Client: The target is a lipocalin-like domain-containing protein from the Chryseobacterium group, and the site mixes acids, lysines, hydrophobic patches and polar loops. How can an antibody Fv satisfy such a patchwork?

Target: MKTITNSLIAGLFLSSLFCFSQETTNPLANTQWKGVASIPTPAEVIFRFNTDDLDLLYQGNVIEKMKYSFTDQGTLKLVKIEGNSPCDSKDEGLYKYQIANDTLTFIIMNDNCGERQAAFDGNGYKKVVAGMAE

Starting Fv: VH: EVQLVESGGGLMRPGGSLKLSCAASGFTFSDYKMSWVRQTPEKRLEWVAYISDDGDIIYYADTEKGRFTISRDNAKNTLYLQLSSLKIEDTAMYYCVRVSNDGKYTYYWGQGTSVTVSS VL: DIKMTQSPSSMYASLGERVTFTCKASQDVLNGLSWFQQRPGKSPKTLIYRISNLDDGVPSRFSGSGSGQDYSLTISSLEYEDMGVYFCLQNLVKPYTFGGGTKLELK

Modelled complex:
Amino acid sequence: MKTITNSLIAGLFLSSLFCFSQETTNPLANTQWKGVASIPTPAEVIFRFNTDDLDLLYQGNVIEKMKYSFTDQGTLKLVKIEGNSPCDSKDEGLYKYQIANDTLTFIIMNDNCGERQAAFDGNGYKKVVAGMAE
Amino acid sequence: EVQLVESGGGLMRPGGSLKLSCAASGFTFSDYKMSWVRQTPEKRLEWVAYISDDGDIIYYADTEKGRFTISRDNAKNTLYLQLSSLKIEDTAMYYCVRVSNDGKYTYYWGQGTSVTVSS
Amino acid sequence: DIKMTQSPSSMYASLGERVTFTCKASQDVLNGLSWFQQRPGKSPKTLIYRISNLDDGVPSRFSGSGSGQDYSLTISSLEYEDMGVYFCLQNLVKPYTFGGGTKLELK
């Protein structure tokens, strides 16, 4: 905001910046997605996205917990918090994701943990409706 | 050299309280998840409690049902287990256990501290 | 809770024999299965993690196998220092649970 005329431009700029900051979207927060994953053999799982962490459920039990976040480009970043996988807690996994027709699909970009890659390389996961999940 | 040294065990009566400590050395304590595991006089191993490296995630076995509290002080390299409302069946050797952080998910066990609960 | 069952509770074997320990889980524990050795008067020590991987410093005469609900630990040729109690652990699902152990005694 350098001049009265530039104040309006700077105000619009600040509004745009605030809009982008307020438009931080986490379309995965508080959602659950059911499908078949390799862990290490094919099994039915639920990916349960909480506000800032992700549970992998098998037969109703959490078997892995991960921190999830998004890069500046909107890529999903995963870091193991705990669980019996061989993933190192220091290794970051990077995945593109797509949501179409209530189906979540992941596309591996980079991950040193092969077992995490296998778990996320399914044929898509169906959204579980809130309150109707068992 | 990695060392886990438990202390604070002793002879207690039912209903009593006791705080166990585990002094850690030879490694960066704050990088590791920790656990307490006990061994009964019958030699059964029972997982008691688990705490994440930063202390934010905690799990207890169902048998403790709110009587035990795990905590850690990363500045002092010390793990704690507060035992409350002690029962005779809590008699055991209590082990401090370090969980590996390298993807192997293996365990390093201390020497244990003995807790005896009797009337 | 997942129940881990080890039987028998004890066994006897001679030096040089092949010894096999078994562990049965009440449900499929995938690869969340570890084995521990406790020598007399000592703390438990990890032998095997994720079914079949030897921990550092564990002799190659030890091996693990299994899947689903049924798991085994084998000592290919028993040595004197192998006396003690052997425990399995499932660490797939909290609460993590141990088997009751199998005591190995020398004939």
């Amino acid at each position: 905001m350098k001049t009265i005329t530039n104040s309006l431009i700077a105000g619009l700029f600040l509004s745009s910046l605030f809009c982008f900051s307020q438009e931080t979207t986490n379309p995965l927060a508080n959602t659950q997605w059911k499908g078949v994953a390799s862990i290490p053999t094919p099994a039915e799982v639920i990916f349960r996205f909480n506000t800032d962490d992700l549970d992998l459920l098998y037969q109703g039990n959490v078997i892995e917990k991960m921190k999830y976040s998004f890069t500046d480009q909107g890529t999903l970043k995963l870091v193991k918090i705990e669980g019996n996988s061989p993933c190192d807690s220091k290794d970051e996994g990077l995945y593109k994701y797509q949501i179409a027709n209530d189906t979540l699909t992941f596309i591996i970009m980079n991950d040193n943990c092969g077992e995490r890659q296998a778990a996320f390389d399914g044929n898509g996961y169906k959204k579980v409706v809130a309150g109707m999940a068992e | 050299e990695v060392q886990l040294v438990e202390s604070g065990g002793g002879l207690m009566r039912p209903g009593g309280s006791l705080k166990l400590s585990c002094a850690a050395s030879g490694f960066t304590f704050s990088d590791y998840k920790m656990s307490w595991v006990r061994q009964t006089p019958e030699k059964r191993l029972e997982w008691v409690a688990y705490i994440s490296d930063d202390g934010d995630i905690i799990y207890y076995a169902d048998t403790e049902k709110g009587r035990f509290t795990i905590s850690r002080d990363n500045a002092k390299n010390t793990l704690y287990l507060q035992l409350s409302s002690l029962k005779i069946e809590d008699t055991a050797m209590y082990y401090c256990v370090r969980v590996s952080n390298d993807g192997k998910y293996t365990y390093y066990w201390g020497q244990g501290t003995s807790v005896t609960v009797s009337s | 809770d997942i129940k881990m069952t080890q039987s028998p509770s004890s066994m006897y074997a001679s030096l040089g024999e092949r010894v096999t320990f078994t562990c049965k889980a009440s449900q499929d524990v995938l690869n969340g299965l570890s084995w521990f050795q406790q020598r007399p008067g000592k703390s438990p020590k990890t032998l095997i993690y994720r079914i079949s991987n030897l921990d550092d410093g564990v002799p190659s005469r030890f091996s693990g196998s299994g899947s689903g609900q049924d798991y085994s630990l084998t000592i290919s040729s028993l040595e004197y220092e192998d006396m003690g109690v052997y425990f399995c652990l499932q660490n797939l699902v909290k609460p993590y649970t141990f088997g009751g152990g199998t005591k190995l005694e020398l004939k």

Consultant: Acids invite positive partners, exposed backbone needs hydrogen bonds, and hydrophobic patches need a close fit. Every complex here is a model, so structures and outcomes are computed rather than measured. Numbering runs sequentially along each chain.

Client: Take heavy Gly103 to Arg with light Asn91 to Asp. The glycine grazes target Ser85, Pro86 and Cys87, and the asparagine hydrogen-bonds to target Asn84. Does the pair improve complementarity?

Consultant: Yes, predicted binding improves greatly, and this becomes the running best. Heavy Arg103 forms a salt bridge with the target's Asp91, while light Asp91 adds a backbone hydrogen bond to target Asn84. Light Arg50 also pairs with target Glu115. Better charge matching probably helps, though neither change can be credited alone.

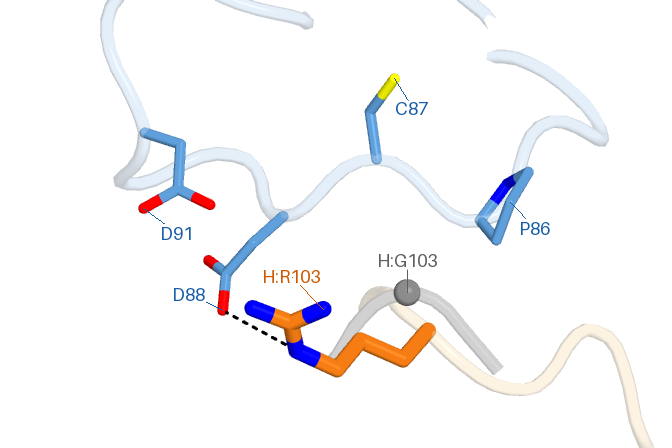
Heavy Gly103 to Arg near target Pro86, Cys87, Asp88 and Asp91, with the old side chain gray, the new one orange and target residues blue. Dashes in these pictures mark polar contacts in a single prediction; the text counts only contacts that most of the models share.

Client: Light Asn31 now rests on target Pro40. How does light Asn31 to Arg alter recognition?

Consultant: Predicted recognition worsens. The arginine trades Pro40 for a salt bridge with target Glu115. That acid already has light Arg50 as a partner, so a second positive charge may add little.

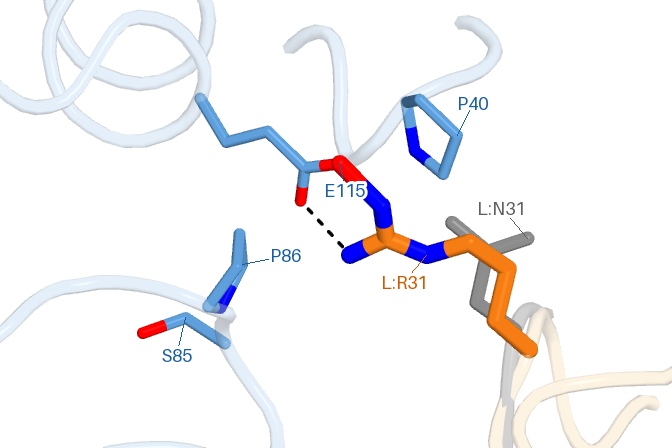
Light Asn31 to Arg with target Pro40, Ser85, Pro86 and Glu115.

Client: I'm considering ordering heavy Asp102 to Leu with light Leu92 to Ile. The aspartate skims target Cys87 and Asp88, and the leucine packs against target Ile63. Is the prediction better or worse than for the running best?

Consultant: Worse; expected binding drops. Heavy Leu102 only brushes target Asp88, and light Ile92 still meets Ile63. Such similar contacts leave the drop unexplained.

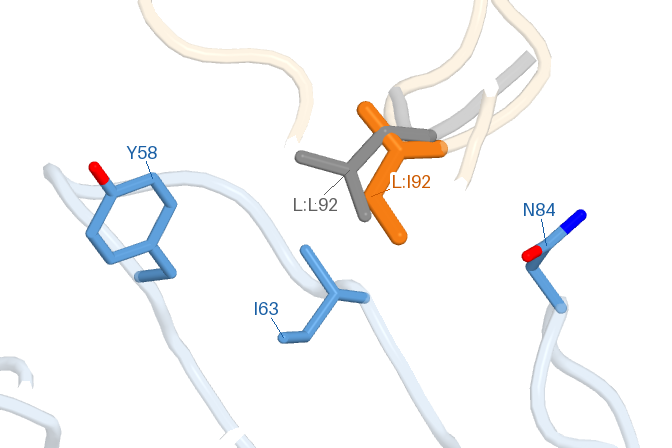
Light Leu92 to Ile with target Tyr58, Ile63 and Asn84.

Client: Heavy Ser100 has no lasting contact with the target. Does heavy Ser100 to Asn improve the fit?

Consultant: Yes, modelled binding improves, so this joins the earlier pair in the running best. Asn100 makes no lasting contact either, but neighbouring heavy Asn101 now hydrogen-bonds to target Lys80 and the Ile81 backbone, and packs against Glu82. The change seems to work indirectly, by repositioning CDR-H3.

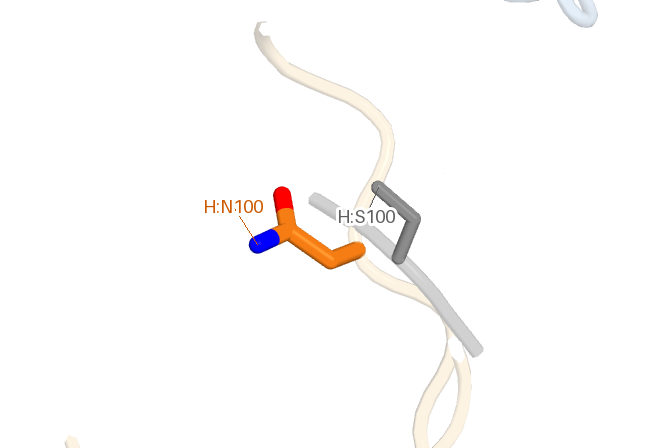
Heavy Ser100 to Asn, with no target residue close enough to draw.

Client: What do heavy Tyr105 to Gly and light Gln27 to Arg do to recognition? The tyrosine lies against target Gly83 and Asn84, and the glutamine hydrogen-bonds to target Gln59.

Consultant: Predicted recognition worsens sharply. Heavy Gly105 loses touch with the target, light Arg27 bonds to target Asn61 instead, and heavy Asn101 releases Ile81. Removing the ring plausibly leaves a gap, though the light change may contribute.

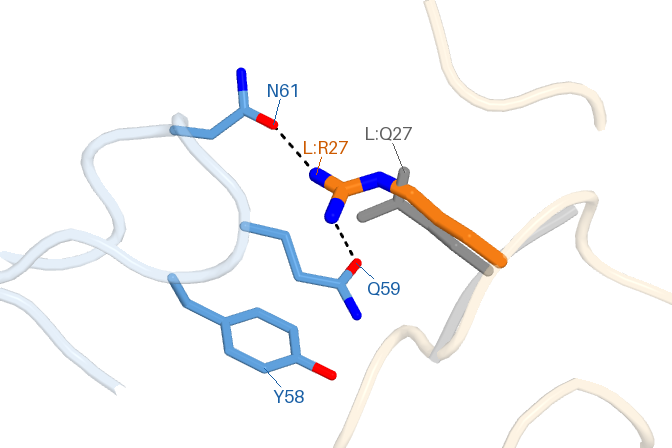
Light Gln27 to Arg with target Tyr58, Gln59 and Asn61.

Client: Should I order light Leu92 to Phe, replacing the leucine against target Ile63?

Consultant: It is expected to bind far worse than the running best. The ring touches target Tyr58, Ile63 and Asn84, but heavy Asn101 loses its Ile81 and Glu82 contacts, and heavy Tyr105 leaves Gly83. A different shape here apparently unsettles the heavy chain's fit.

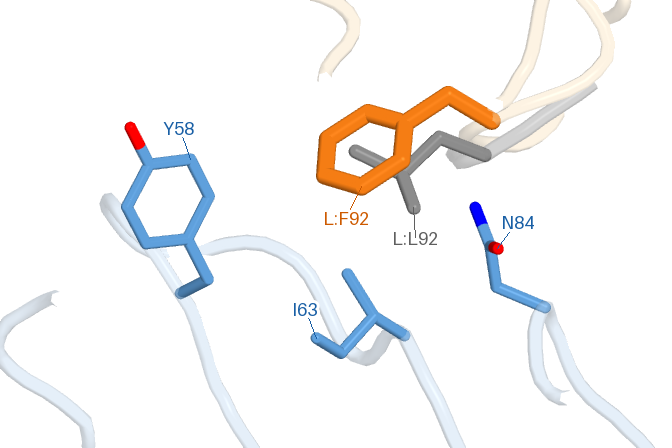
Light Leu92 to Phe with target Tyr58, Ile63 and Asn84.

Client: Is complementarity better with heavy Tyr105 to Arg and light Arg50 to Leu? The tyrosine covers target Gly83 and Asn84; the arginine bonds to Asn84, packs against Ser85 and Pro86, and pairs with Glu115.

Consultant: No, computed binding worsens. Heavy Arg105 bonds to the backbone of target Gly83 and Asn84, but light Leu50 only grazes Asn84 and Pro86. Heavy Arg103 takes over Glu115, while heavy Asn101 loses Ile81 and Glu82. The new contacts probably cannot repay the losses.

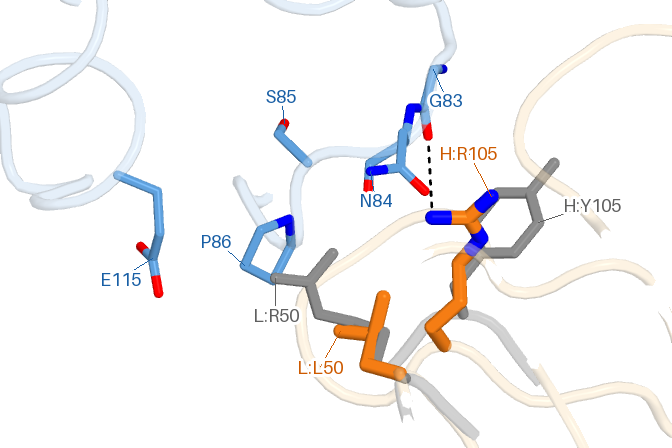
Heavy Tyr105 to Arg and light Arg50 to Leu with target Gly83, Asn84, Ser85, Pro86 and Glu115.

Client: Heavy Asp56, in CDR-H2, makes no persistent target contact. How does heavy Asp56 to Asn affect recognition?

Consultant: Predicted recognition is essentially unchanged, and the running best stands. The asparagine also stays clear of the target, so this charge seems to matter little.

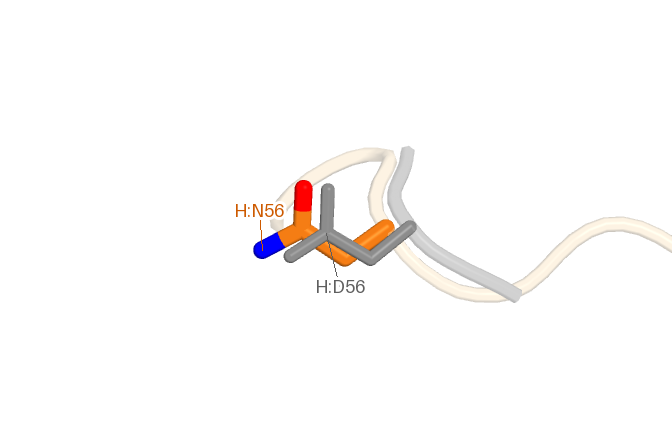
Heavy Asp56 to Asn, with no target residue within drawing range.

Client: Is heavy Tyr59 to Arg with heavy Asp102 to Ala predicted to bind better or worse? The tyrosine brushes target Glu82. The aspartate now hydrogen-bonds to target Ser89 but sits against Asp88, a like charge.

Consultant: Much worse, the predictions say. Heavy Arg59 gains a salt bridge with target Glu82, but heavy Tyr50 loses its hold on that acid, and heavy Ala102 merely skims Pro86 and Cys87. The lost hydrogen bonds may outweigh any relief from repulsion.

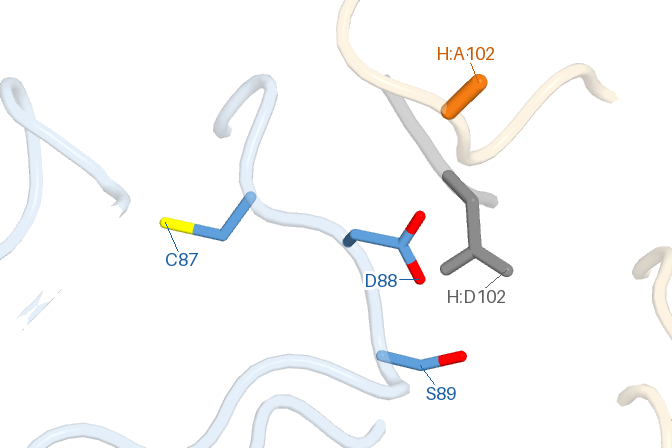
Heavy Asp102 to Ala with target Cys87, Asp88 and Ser89.

Client: Heavy Lys33 hydrogen-bonds to the backbone of target Ile81. Does heavy Lys33 to Val improve complementarity?

Consultant: No, modelled binding is about the same, and the lysine stays. Valine makes no stable contact, so that bond looks dispensable, perhaps because heavy Asn101 also holds Ile81.

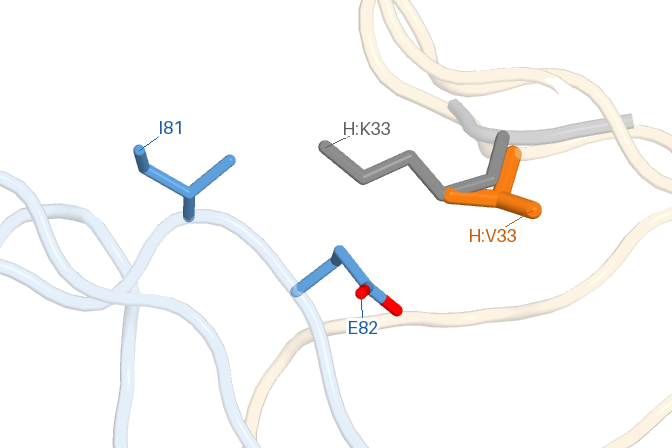
Heavy Lys33 to Val with target Ile81 and Glu82.

Client: How does recognition respond to light Asn31 to Gln with light Val93 to Asn? The originals sit against target Pro40 and Asn61, respectively.

Consultant: It worsens in the predictions. Both replacements keep the same partners, so the contacts offer no explanation.

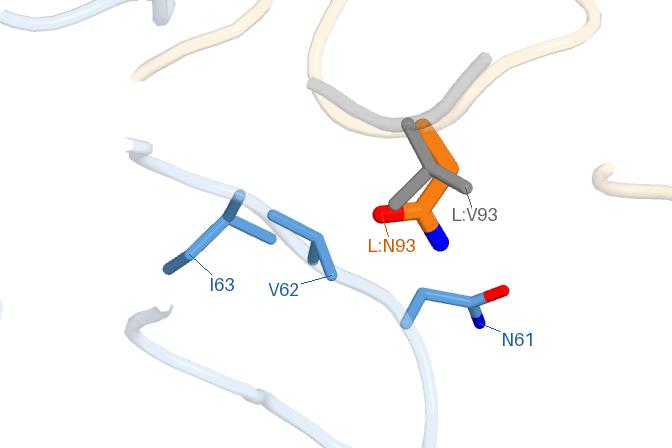
Light Val93 to Asn with target Asn61, Val62 and Ile63.

Client: Light Asp91 hydrogen-bonds to target Asn84 through side chain and backbone. If I order light Asp91 to Tyr, how does it compare with the running best?

Consultant: Expected binding drops steeply. Tyrosine packs against Asn84 without those bonds, and heavy Asn101 loses target Ile81 and Glu82. This position likely needs a small polar group.

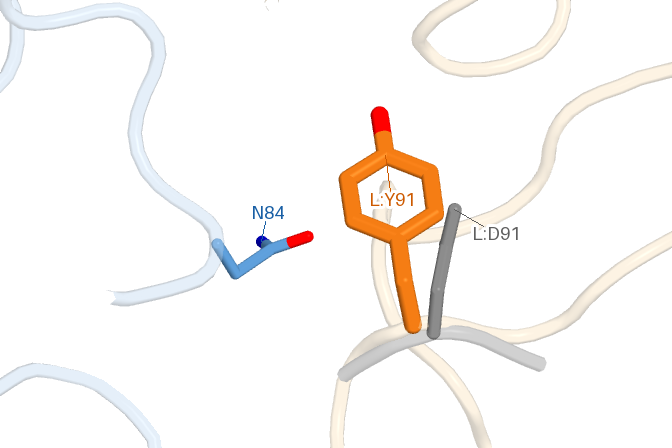
Light Asp91 to Tyr with target Asn84.

Client: Does light Leu92 to Lys, at the contact with target Ile63, make a better match?

Consultant: No, predicted binding is much worse. Lysine keeps Ile63 and adds hydrogen bonds to target Asn84 and the Ile39 backbone. Yet heavy Asn101 and Tyr105 suffer the same losses as with phenylalanine, suggesting that local gains again cost the wider fit.

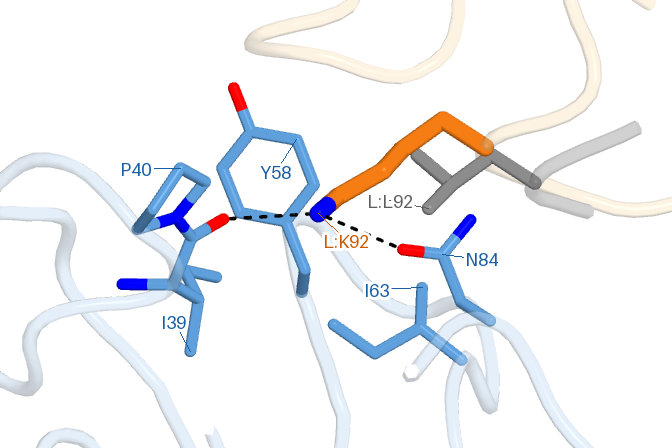
Light Leu92 to Lys with target Ile39, Pro40, Tyr58, Ile63 and Asn84.

Client: How do heavy Tyr59 to Gln and light Leu92 to Val alter recognition? The tyrosine lightly touches target Glu82, and the leucine meets Ile63.

Consultant: Computed recognition worsens greatly. Heavy Gln59 loses contact, and light Val92 touches target Ile63 and Asn84. Heavy Asn101 leaves Glu82, and heavy Arg103 loses a backbone bond to Pro86. Either change could be responsible, but since valine is smaller than leucine, shape may matter here beyond bulk.

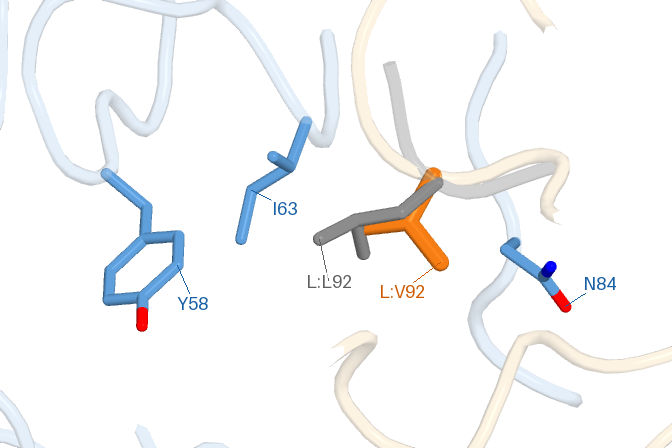
Light Leu92 to Val with target Tyr58, Ile63 and Asn84.

Client: Which design is best overall?

Consultant: The one carrying heavy Ser100 to Asn, heavy Gly103 to Arg and light Asn91 to Asp. It is predicted to bind far better than the start, with a confidently modelled interface.

Final Fv: VH: EVQLVESGGGLMRPGGSLKLSCAASGFTFSDYKMSWVRQTPEKRLEWVAYISDDGDIIYYADTEKGRFTISRDNAKNTLYLQLSSLKIEDTAMYYCVRVNNDRKYTYYWGQGTSVTVSS VL: DIKMTQSPSSMYASLGERVTFTCKASQDVLNGLSWFQQRPGKSPKTLIYRISNLDDGVPSRFSGSGSGQDYSLTISSLEYEDMGVYFCLQDLVKPYTFGGGTKLELK

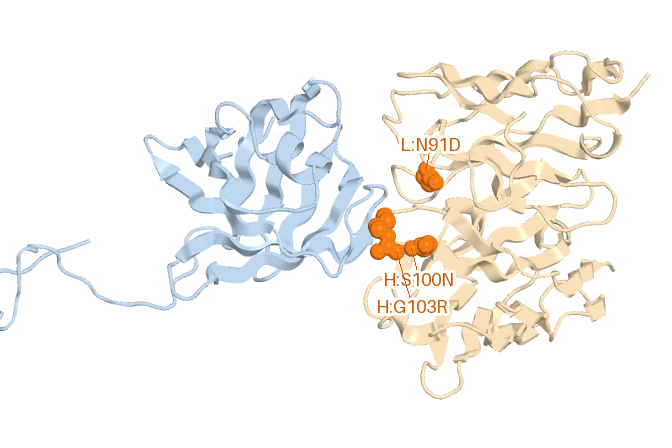
The final complex, with the target pale blue, the binder pale orange and side chains that differ from the start as orange spheres.

Client: So what does this target want from a binder?

Consultant: The predictions favor a polar network along target Lys80 to Ser89. Small polar side chains suit it: light Asp91 at Asn84, heavy Asp102 at Ser89, and heavy Asn101 along Lys80 to Gly83, apparently positioned by heavy Asn100. They favor arginines near the acids, with heavy Arg103 beside Asp88 and light Arg50 at Glu115, while light Lys94 and heavy Tyr50 hold Glu82. Packing comes from heavy Tyr105 over Gly83 and Asn84, light Leu30 on Ile39 and Tyr58, and light Leu92 on Ile63. Heavy positions 33 and 56 look tolerant.

They disfavor replacing light Leu92, putting a large ring at light 91, and adding salt bridges at the expense of existing contacts, especially where heavy Asn101 loses its grip.